# Designing a nanobody against the UPF0235 protein EHM23_08260

A tyrosine, the next-to-last residue of the chain, marked one end of the binding site on EHM23_08260, a UPF0235 protein from an Acidobacteriota bacterium. The site spanned the helix leading up to that tyrosine and a strand near the N-terminus. The binder was a 120-residue nanobody.

Target sequence: MIDEIKITTQGEYSCLQVHLQPRASRNEISGVVEQGLKIRLTAPPVDDRANRQLVDFLAETLDLPRRDVVLLHGQKSRSKTVGFKSIDRDELARRLHNILYN

Starting nanobody: EVQLVESGGGLVQPGGSLRLSCTTSTSNYRILLMGWYRQAPGKQRELVASIDDGGRPDYADSMKGRFTISRDNARNTVFLEMNNLTTEDTAVYYCNALIQISDDYFSLYWGQGTQVTVSS

Structure prediction before any mutation:
């Protein structure tokens, strides 16, 4: 079986897709779906709390400054595009691999 | 198509040593990370060691000092040298590789696993 993630570059950002799952008892990256991350969050779906929680969670999990994680698209959708500054695609891929499989 | 081929597993007595190897079938892609994982019966798969394309290793805390990971980039091969083996090391050992298969796509490939059995 092959897990495959699409990570693009958009200006200064390394970018990937996130697919939110709203029934979570805790925040977690639970896998790969449609070449993006499947993420479970505790906040109500598709509002400002969910967006802030997502950005905070990803910054903490990937060990990045909060200001380096930006929600670029999908503020009102379960499918979102997140941008990451100060980390290139290779390093982002390595960190995601470690989170998913270590 | 990318394939990982593992070798070097087998039966060994406690205190013994084994060297595992894993070769990627293609040289056309950038291999960002190669690693060894293991799964004992009834347990979850766990990291043993990984090594990036610059040769920087990372070891699980429980493996420190007994296991050494190394990588031959020219042959797309990763090695795991295992010393002072105990029955706790009995598991199927899997190789994996994180590969940039195109400009935007990063894919993880797994080998089929090789059995290591430590028994008197």
């Amino acid at each position: 079986m092959i897990d495959e993630i699409k990570i693009t570059t958009q200006g200064e950002y390394s970018c990937l897709q996130v697919h939110l799952q709203p029934r979570a008892s805790r925040n977690e990256i639970s896998g790969v779906v449609e070449q993006g991350l499947k993420i479970r969050l505790t906040a109500p779906p598709v509002d400002d709390r969910a967006n802030r929680q997502l950005v905070d969670f990803l910054a903490e999990t990937l060990d990045l400054p909060r200001r380096d994680v930006v929600l670029l698209h999908g503020q009102k959708s379960r499918s979102k595009t997140v941008g990451f500054k100060s980390i290139d695609r290779d390093e982002l891929a390595r960190r995601l691999h470690n989170i998913l499989y270590n | 198509e990318v394939q990982l081929v593992e070798s070097g597993g087998g039966l060994v007595q406690p205190g013994g040593s084994l060297r595992l190897s894993c070769t990627t079938s293609t040289s056309n892609y950038r291999i960002l990370l190669m690693g060894w994982y293991r799964q004992a019966p009834g347990k979850q798969r766990e990291l043993v060691a990984s090594i990036d394309d610059g040769g920087r290793p990372d070891y699980a805390d429980s493996m420190k000092g007994r296991f050494t990971i190394s990588r031959d980039n020219a042959r797309n091969t990763v090695f795991l040298e295992m010393n002072n083996l105990t029955t706790e090391d009995t598991a199927v050992y899997y190789c994996n590789a994180l590969i940039q298969i195109s400009d935007d796509y990063f894919s993880l490939y797994w080998g089929q696993g090789t059995q290591v059995t430590v028994s008197s």

All structures and binding outcomes here were predicted by computer, not measured. Numbering runs sequentially along each chain rather than by an antibody scheme.

At the start, the binder's CDR3 paired its backbone with the target's D3, I5 and I7, while CDR1, CDR2 and framework residues met the helix and the chain's end. Each step made one replacement in the working design, the best nanobody up to that point.

## 1. D103H

D103H left predicted binding level with the starting design. The CDR3 aspartate had held the target's R89 through a salt bridge and a backbone hydrogen bond. Histidine kept only the backbone bond, suggesting that the charge pair added little. The replacement was not kept.

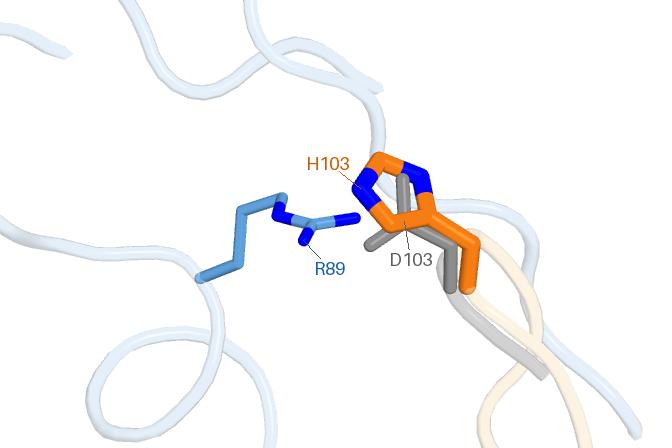
D103H beside the target's R89, with the old side chain in gray, the new one in orange and target residues in blue. Only one of the repeated predictions is pictured each time, with dashes for its possible hydrogen bonds; the description keeps to bonds found in a majority of the models.

## 2. G54L

When G54L was modeled, the complex was stabilized. Neither glycine nor leucine at this CDR2 position touched the target consistently, so contacts did not explain the gain. Leucine restricts the backbone more than glycine does and may have steadied the loop carrying the binder's D53. G54L entered the working design.

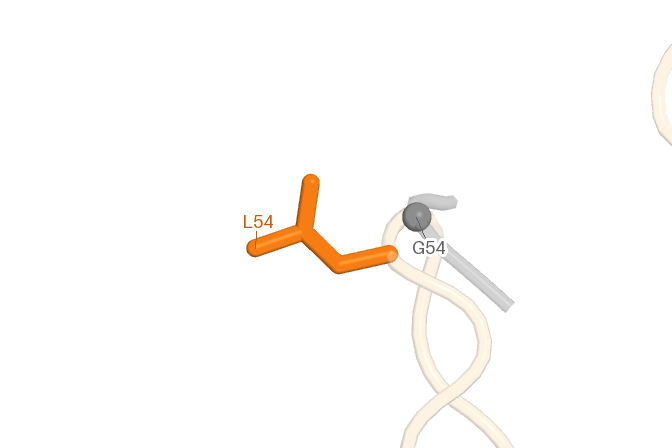
G54L, with no target residue near enough to be drawn.

## 3. D53E

Here D53E lowered predicted binding sharply. The CDR2 aspartate had formed a salt bridge with R94 on the target's helix, whereas glutamate only grazed it. The binder's L33 and Y37 gained packing on the helix, and its S107 lost packing on the target's E4. Since the charge was unchanged, the likely problem was geometry: an extra methylene can put a carboxylate out of register with its partner. Aspartate stayed.

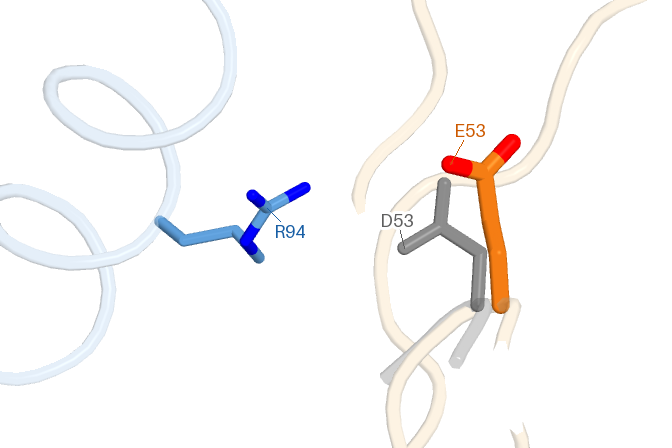
D53E and the target's R94.

## 4. S107R

In the predictions, S107R appeared to boost binding. The CDR3 serine had packed against the target's E4 and hydrogen-bonded to it. Arginine kept the packing and formed a salt bridge, a plausible source of the gain on this acidic stretch. Elsewhere, the binder's Y37 gained packing on the target's Y101, while its L98 lost packing on R94. S107R was carried forward.

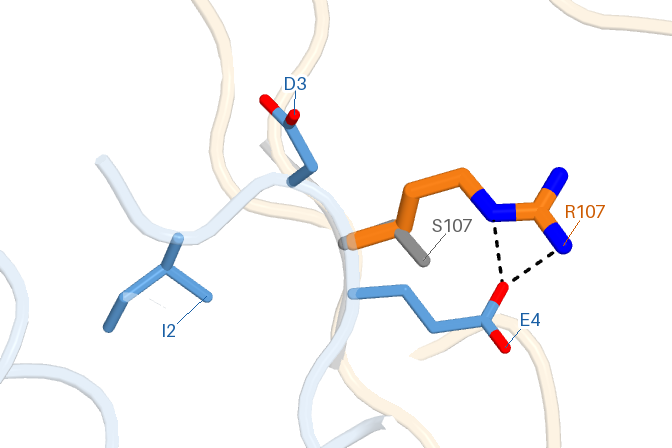
S107R beside the target's I2, D3 and E4.

## 5. L108H

The L108H variant was predicted to bind as well as the working design. This CDR3 leucine had made a backbone hydrogen bond with the target's D3 and packed on H97 and Y101, linking both parts of the site. Histidine preserved all this, adding packing on D3 and a hydrogen bond to H97. The binder's N96 also bonded to H97, and its L98 returned to R94. The cost of shielding a polar ring from water may have offset these additions. Leucine stayed.

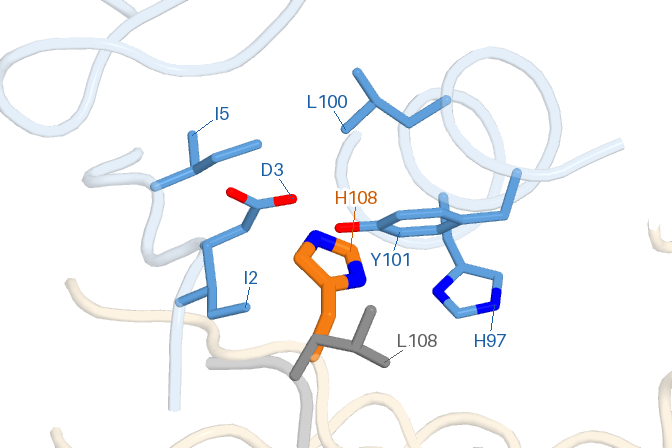
L108H among target residues including D3, H97 and Y101.

## 6. Y105H

Y105H brought no predicted change from the working design. The CDR3 tyrosine had lain across the target's E4, K6 and Q35. Histidine still packed on E4 and K6 and met Q35 through a hydrogen bond instead, apparently an even trade on this polar surface. It was not adopted.

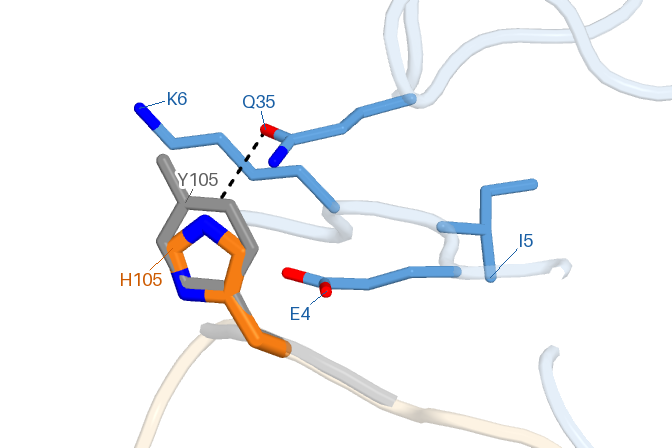
Y105H near the target's E4, K6 and Q35.

## 7. D104N

When D104N was modeled, the stability of the complex was essentially unaffected. The CDR3 aspartate had packed on the target's K6 and T8, paired its backbone with I7 and formed a salt bridge with R89. Asparagine retained the I7 and T8 contacts, lost K6 and offered R89 a hydrogen bond. The binder's neighboring D103 picked up a salt bridge to R89, possibly compensating. The working design was unchanged.

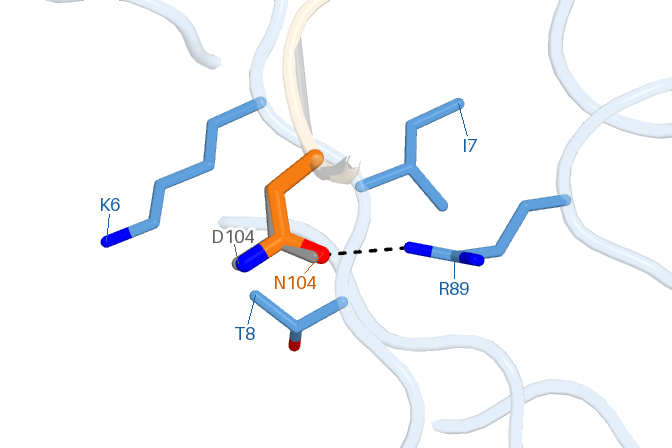
D104N with the target's K6, I7, T8 and R89.

## 8. R107N

Here R107N caused a large drop in predicted binding. Asparagine packed on the target's I2 and E4, but reduced the salt bridge with E4 to a hydrogen bond. The binder's R56 in CDR2 also lost its salt bridge to the target's E91, although its L98 regained packing on R94. Together with the serine comparison, this pointed to the value of a long, positive side chain, though the distant loss may have contributed. Arginine was retained.

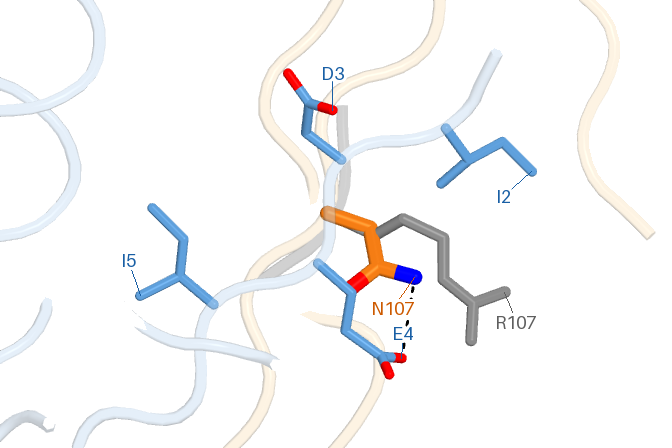
R107N beside the target's I2, D3, E4 and I5.

## 9. L108I

Per the calculations, L108I appeared to strengthen binding. Isoleucine kept leucine's backbone bond to the target's D3 and its packing on H97 and Y101, and added packing on D3. The binder's N96 gained a hydrogen bond to H97, and its L98 packed on R94. Histidine had produced these same additions without benefit, so they were not the whole explanation. Isoleucine is nonpolar and its beta branch favors an extended backbone, which may have suited the strand pairing. L108I joined the working design.

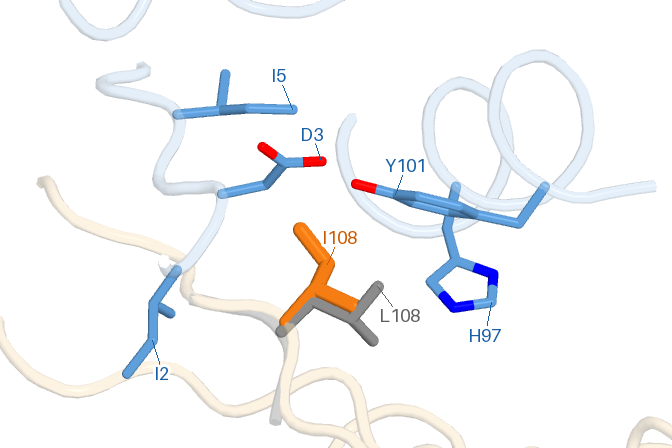
L108I among target residues including D3, H97 and Y101.

## 10. D103Q

The D103Q variant was expected to be about as good a binder as the working design. By now, the aspartate held the target's R89 only through a backbone hydrogen bond, which glutamine preserved. The binder's D104 lost packing on the target's K6 at no evident cost. As with histidine, side-chain identity seemed to matter little, and aspartate stayed.

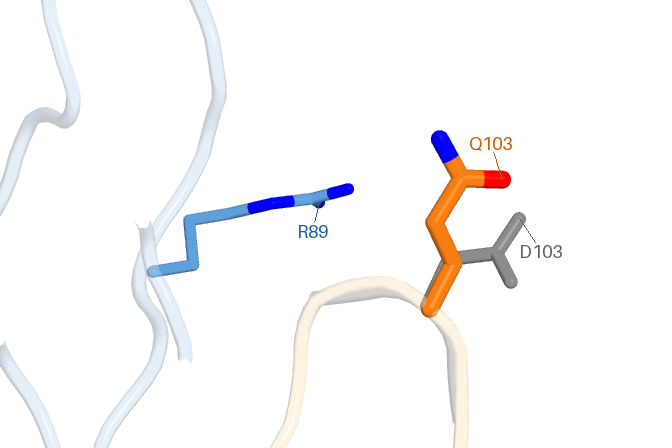
D103Q and the target's R89.

## 11. D104T

D104T made no clear difference to predicted binding. Threonine gave up the salt bridge with the target's R89 and the packing on K6, but kept the backbone bond with I7 and packed on I7 and T8. Every residue tried here preserved that backbone bond, which probably mattered more than charge. Threonine was not kept.

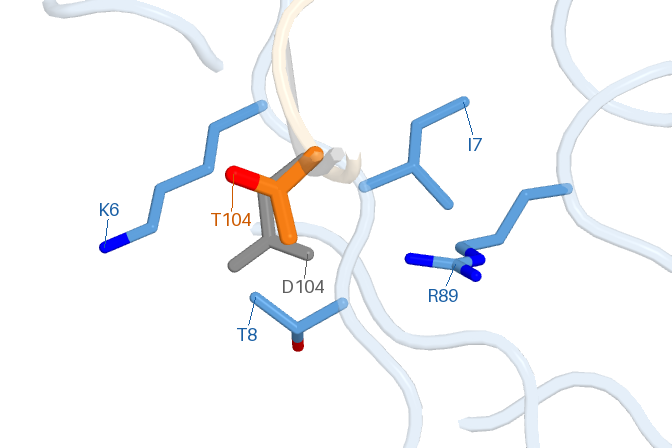
D104T with the target's K6, I7, T8 and R89.

## 12. Y105Q

With Y105Q modeled, the complex was about as stable as before. Glutamine packed only on the target's E4, giving up tyrosine's reach to K6 and Q35. Those contacts apparently contributed little, as can happen when a ring rests on flexible polar side chains. Tyrosine remained.

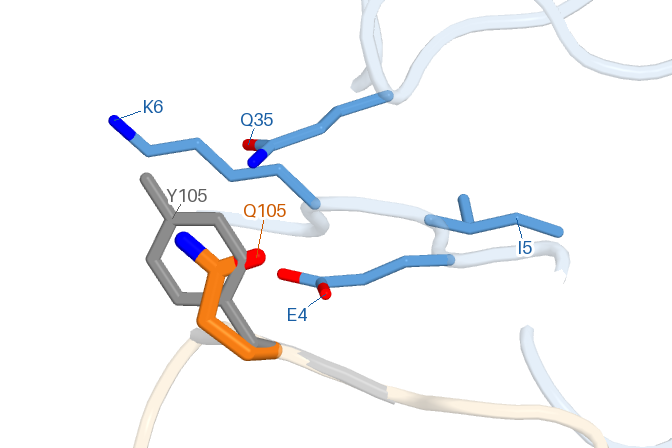
Y105Q near the target's E4, K6 and Q35.

## 13. Y105I

Here Y105I kept predicted binding steady. Isoleucine packed on the target's E4 and K6 but missed Q35. Elsewhere, the binder's D103 regained its salt bridge with R89, and its Y109 lost contact with the target's I2. A purely aliphatic side chain seemed acceptable but offered no advantage, so it was set aside.

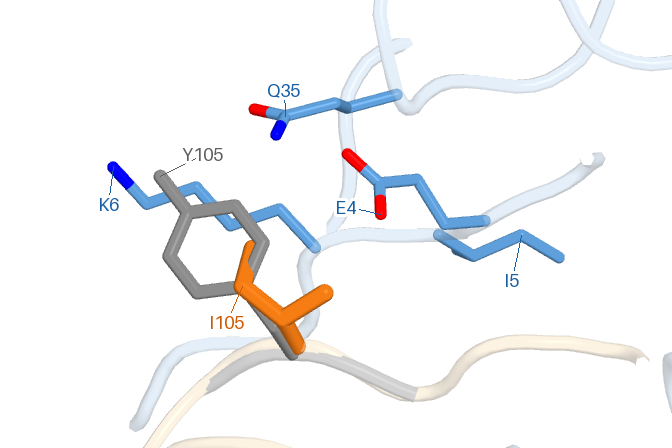
Y105I near the target's E4, K6 and Q35.

## 14. Y105N

In the predictions, Y105N appeared to be neutral. The shorter asparagine packed on the target's E4 and hydrogen-bonded to it, leaving K6 and Q35 untouched. Packing on E4 was the contact shared by every residue tried here, and may have been all the position needed. Asparagine was not adopted.

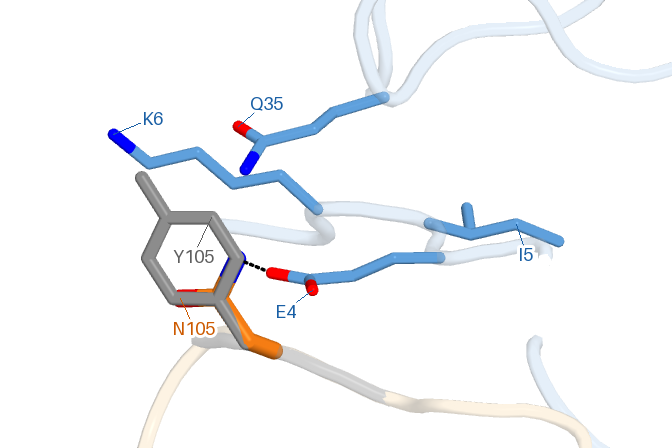
Y105N near the target's E4, K6 and Q35.

## 15. Y109I

The Y109I variant was predicted to match the working design. Tyrosine at the end of CDR3 had packed on the target's I2, while isoleucine made no lasting contact. The binder's R107 also lost its packing on E4. The contact with I2, at the tip of the target chain, therefore seemed dispensable. Tyrosine stayed.

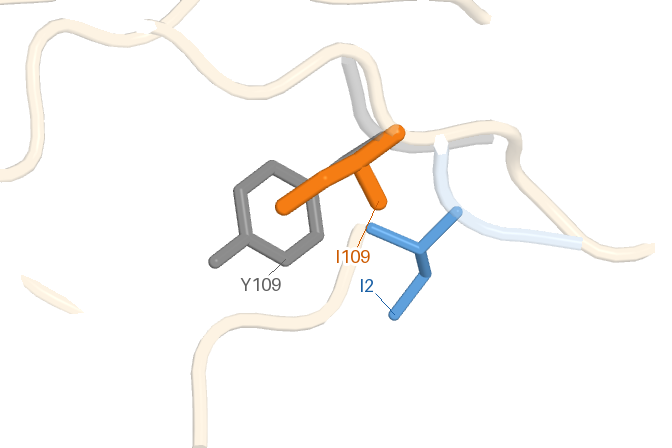
Y109I and the target's I2.

## 16. F106Y

F106Y neither improved nor weakened predicted binding appreciably. The CDR3 phenylalanine had paired its backbone with the target's I5 and packed between strand and helix, against I7, R89 and A93. Tyrosine kept these contacts and added packing and a hydrogen bond with D90. A hydroxyl gives up bonds to water to make such a contact, which may explain the even result. Phenylalanine was retained.

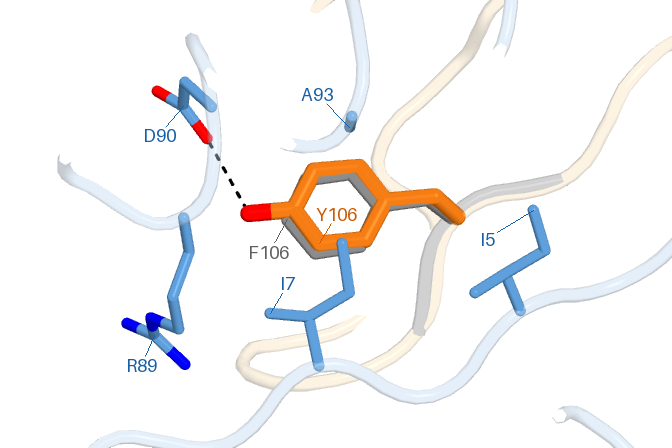
F106Y among the target's I5, I7, R89, D90 and A93.

## 17. Y105F

When Y105F was modeled, the complex was essentially unaffected. Phenylalanine reproduced tyrosine's packing on the target's E4, K6 and Q35, suggesting that the hydroxyl was unnecessary. The working design stayed as it was.

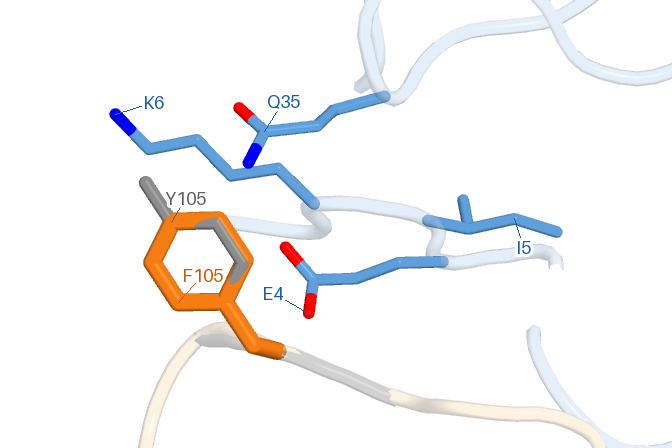
Y105F near the target's E4, K6 and Q35.

## The resulting design

The best design carried G54L, S107R and L108I. It was predicted to bind far better than the starting nanobody, with a confidently modeled interface.

Final nanobody: EVQLVESGGGLVQPGGSLRLSCTTSTSNYRILLMGWYRQAPGKQRELVASIDDLGRPDYADSMKGRFTISRDNARNTVFLEMNNLTTEDTAVYYCNALIQISDDYFRIYWGQGTQVTVSS

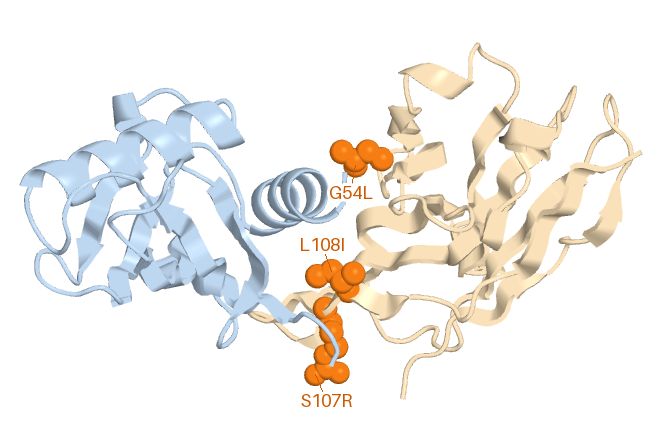
The whole final complex, with the target in pale blue, the binder in pale orange and the side chains that differ from the start as orange spheres.

## What this target wants from a binder

The predictions favored a CDR3 that ran alongside the target's first strand, with binder positions 104, 106 and 108 pairing their backbones with I7, I5 and D3. Along it, they favored arginine at 107 opposite the target's E4, and isoleucine at 108 against H97 and Y101. Either aromatic residue tried at 106 suited the space by I7, R89 and A93.

In CDR2, the predictions favored a short aspartate at 53 facing the target's R94, and leucine over glycine at 54, despite its lack of steady contact. Other binder residues supported the modeled interface but were never varied, including R30 against the target's D90, R56 against E91, L98 along the helix and Y37 against Y101 and N102.

Binder positions 103, 104, 105 and 109 tolerated every replacement tried, and extra hydrogen bonds at 105, 106 and 108 brought no predicted gain. The changes to avoid, according to the predictions, were lengthening the acid at 53 and trading the arginine at 107 for a short, neutral side chain.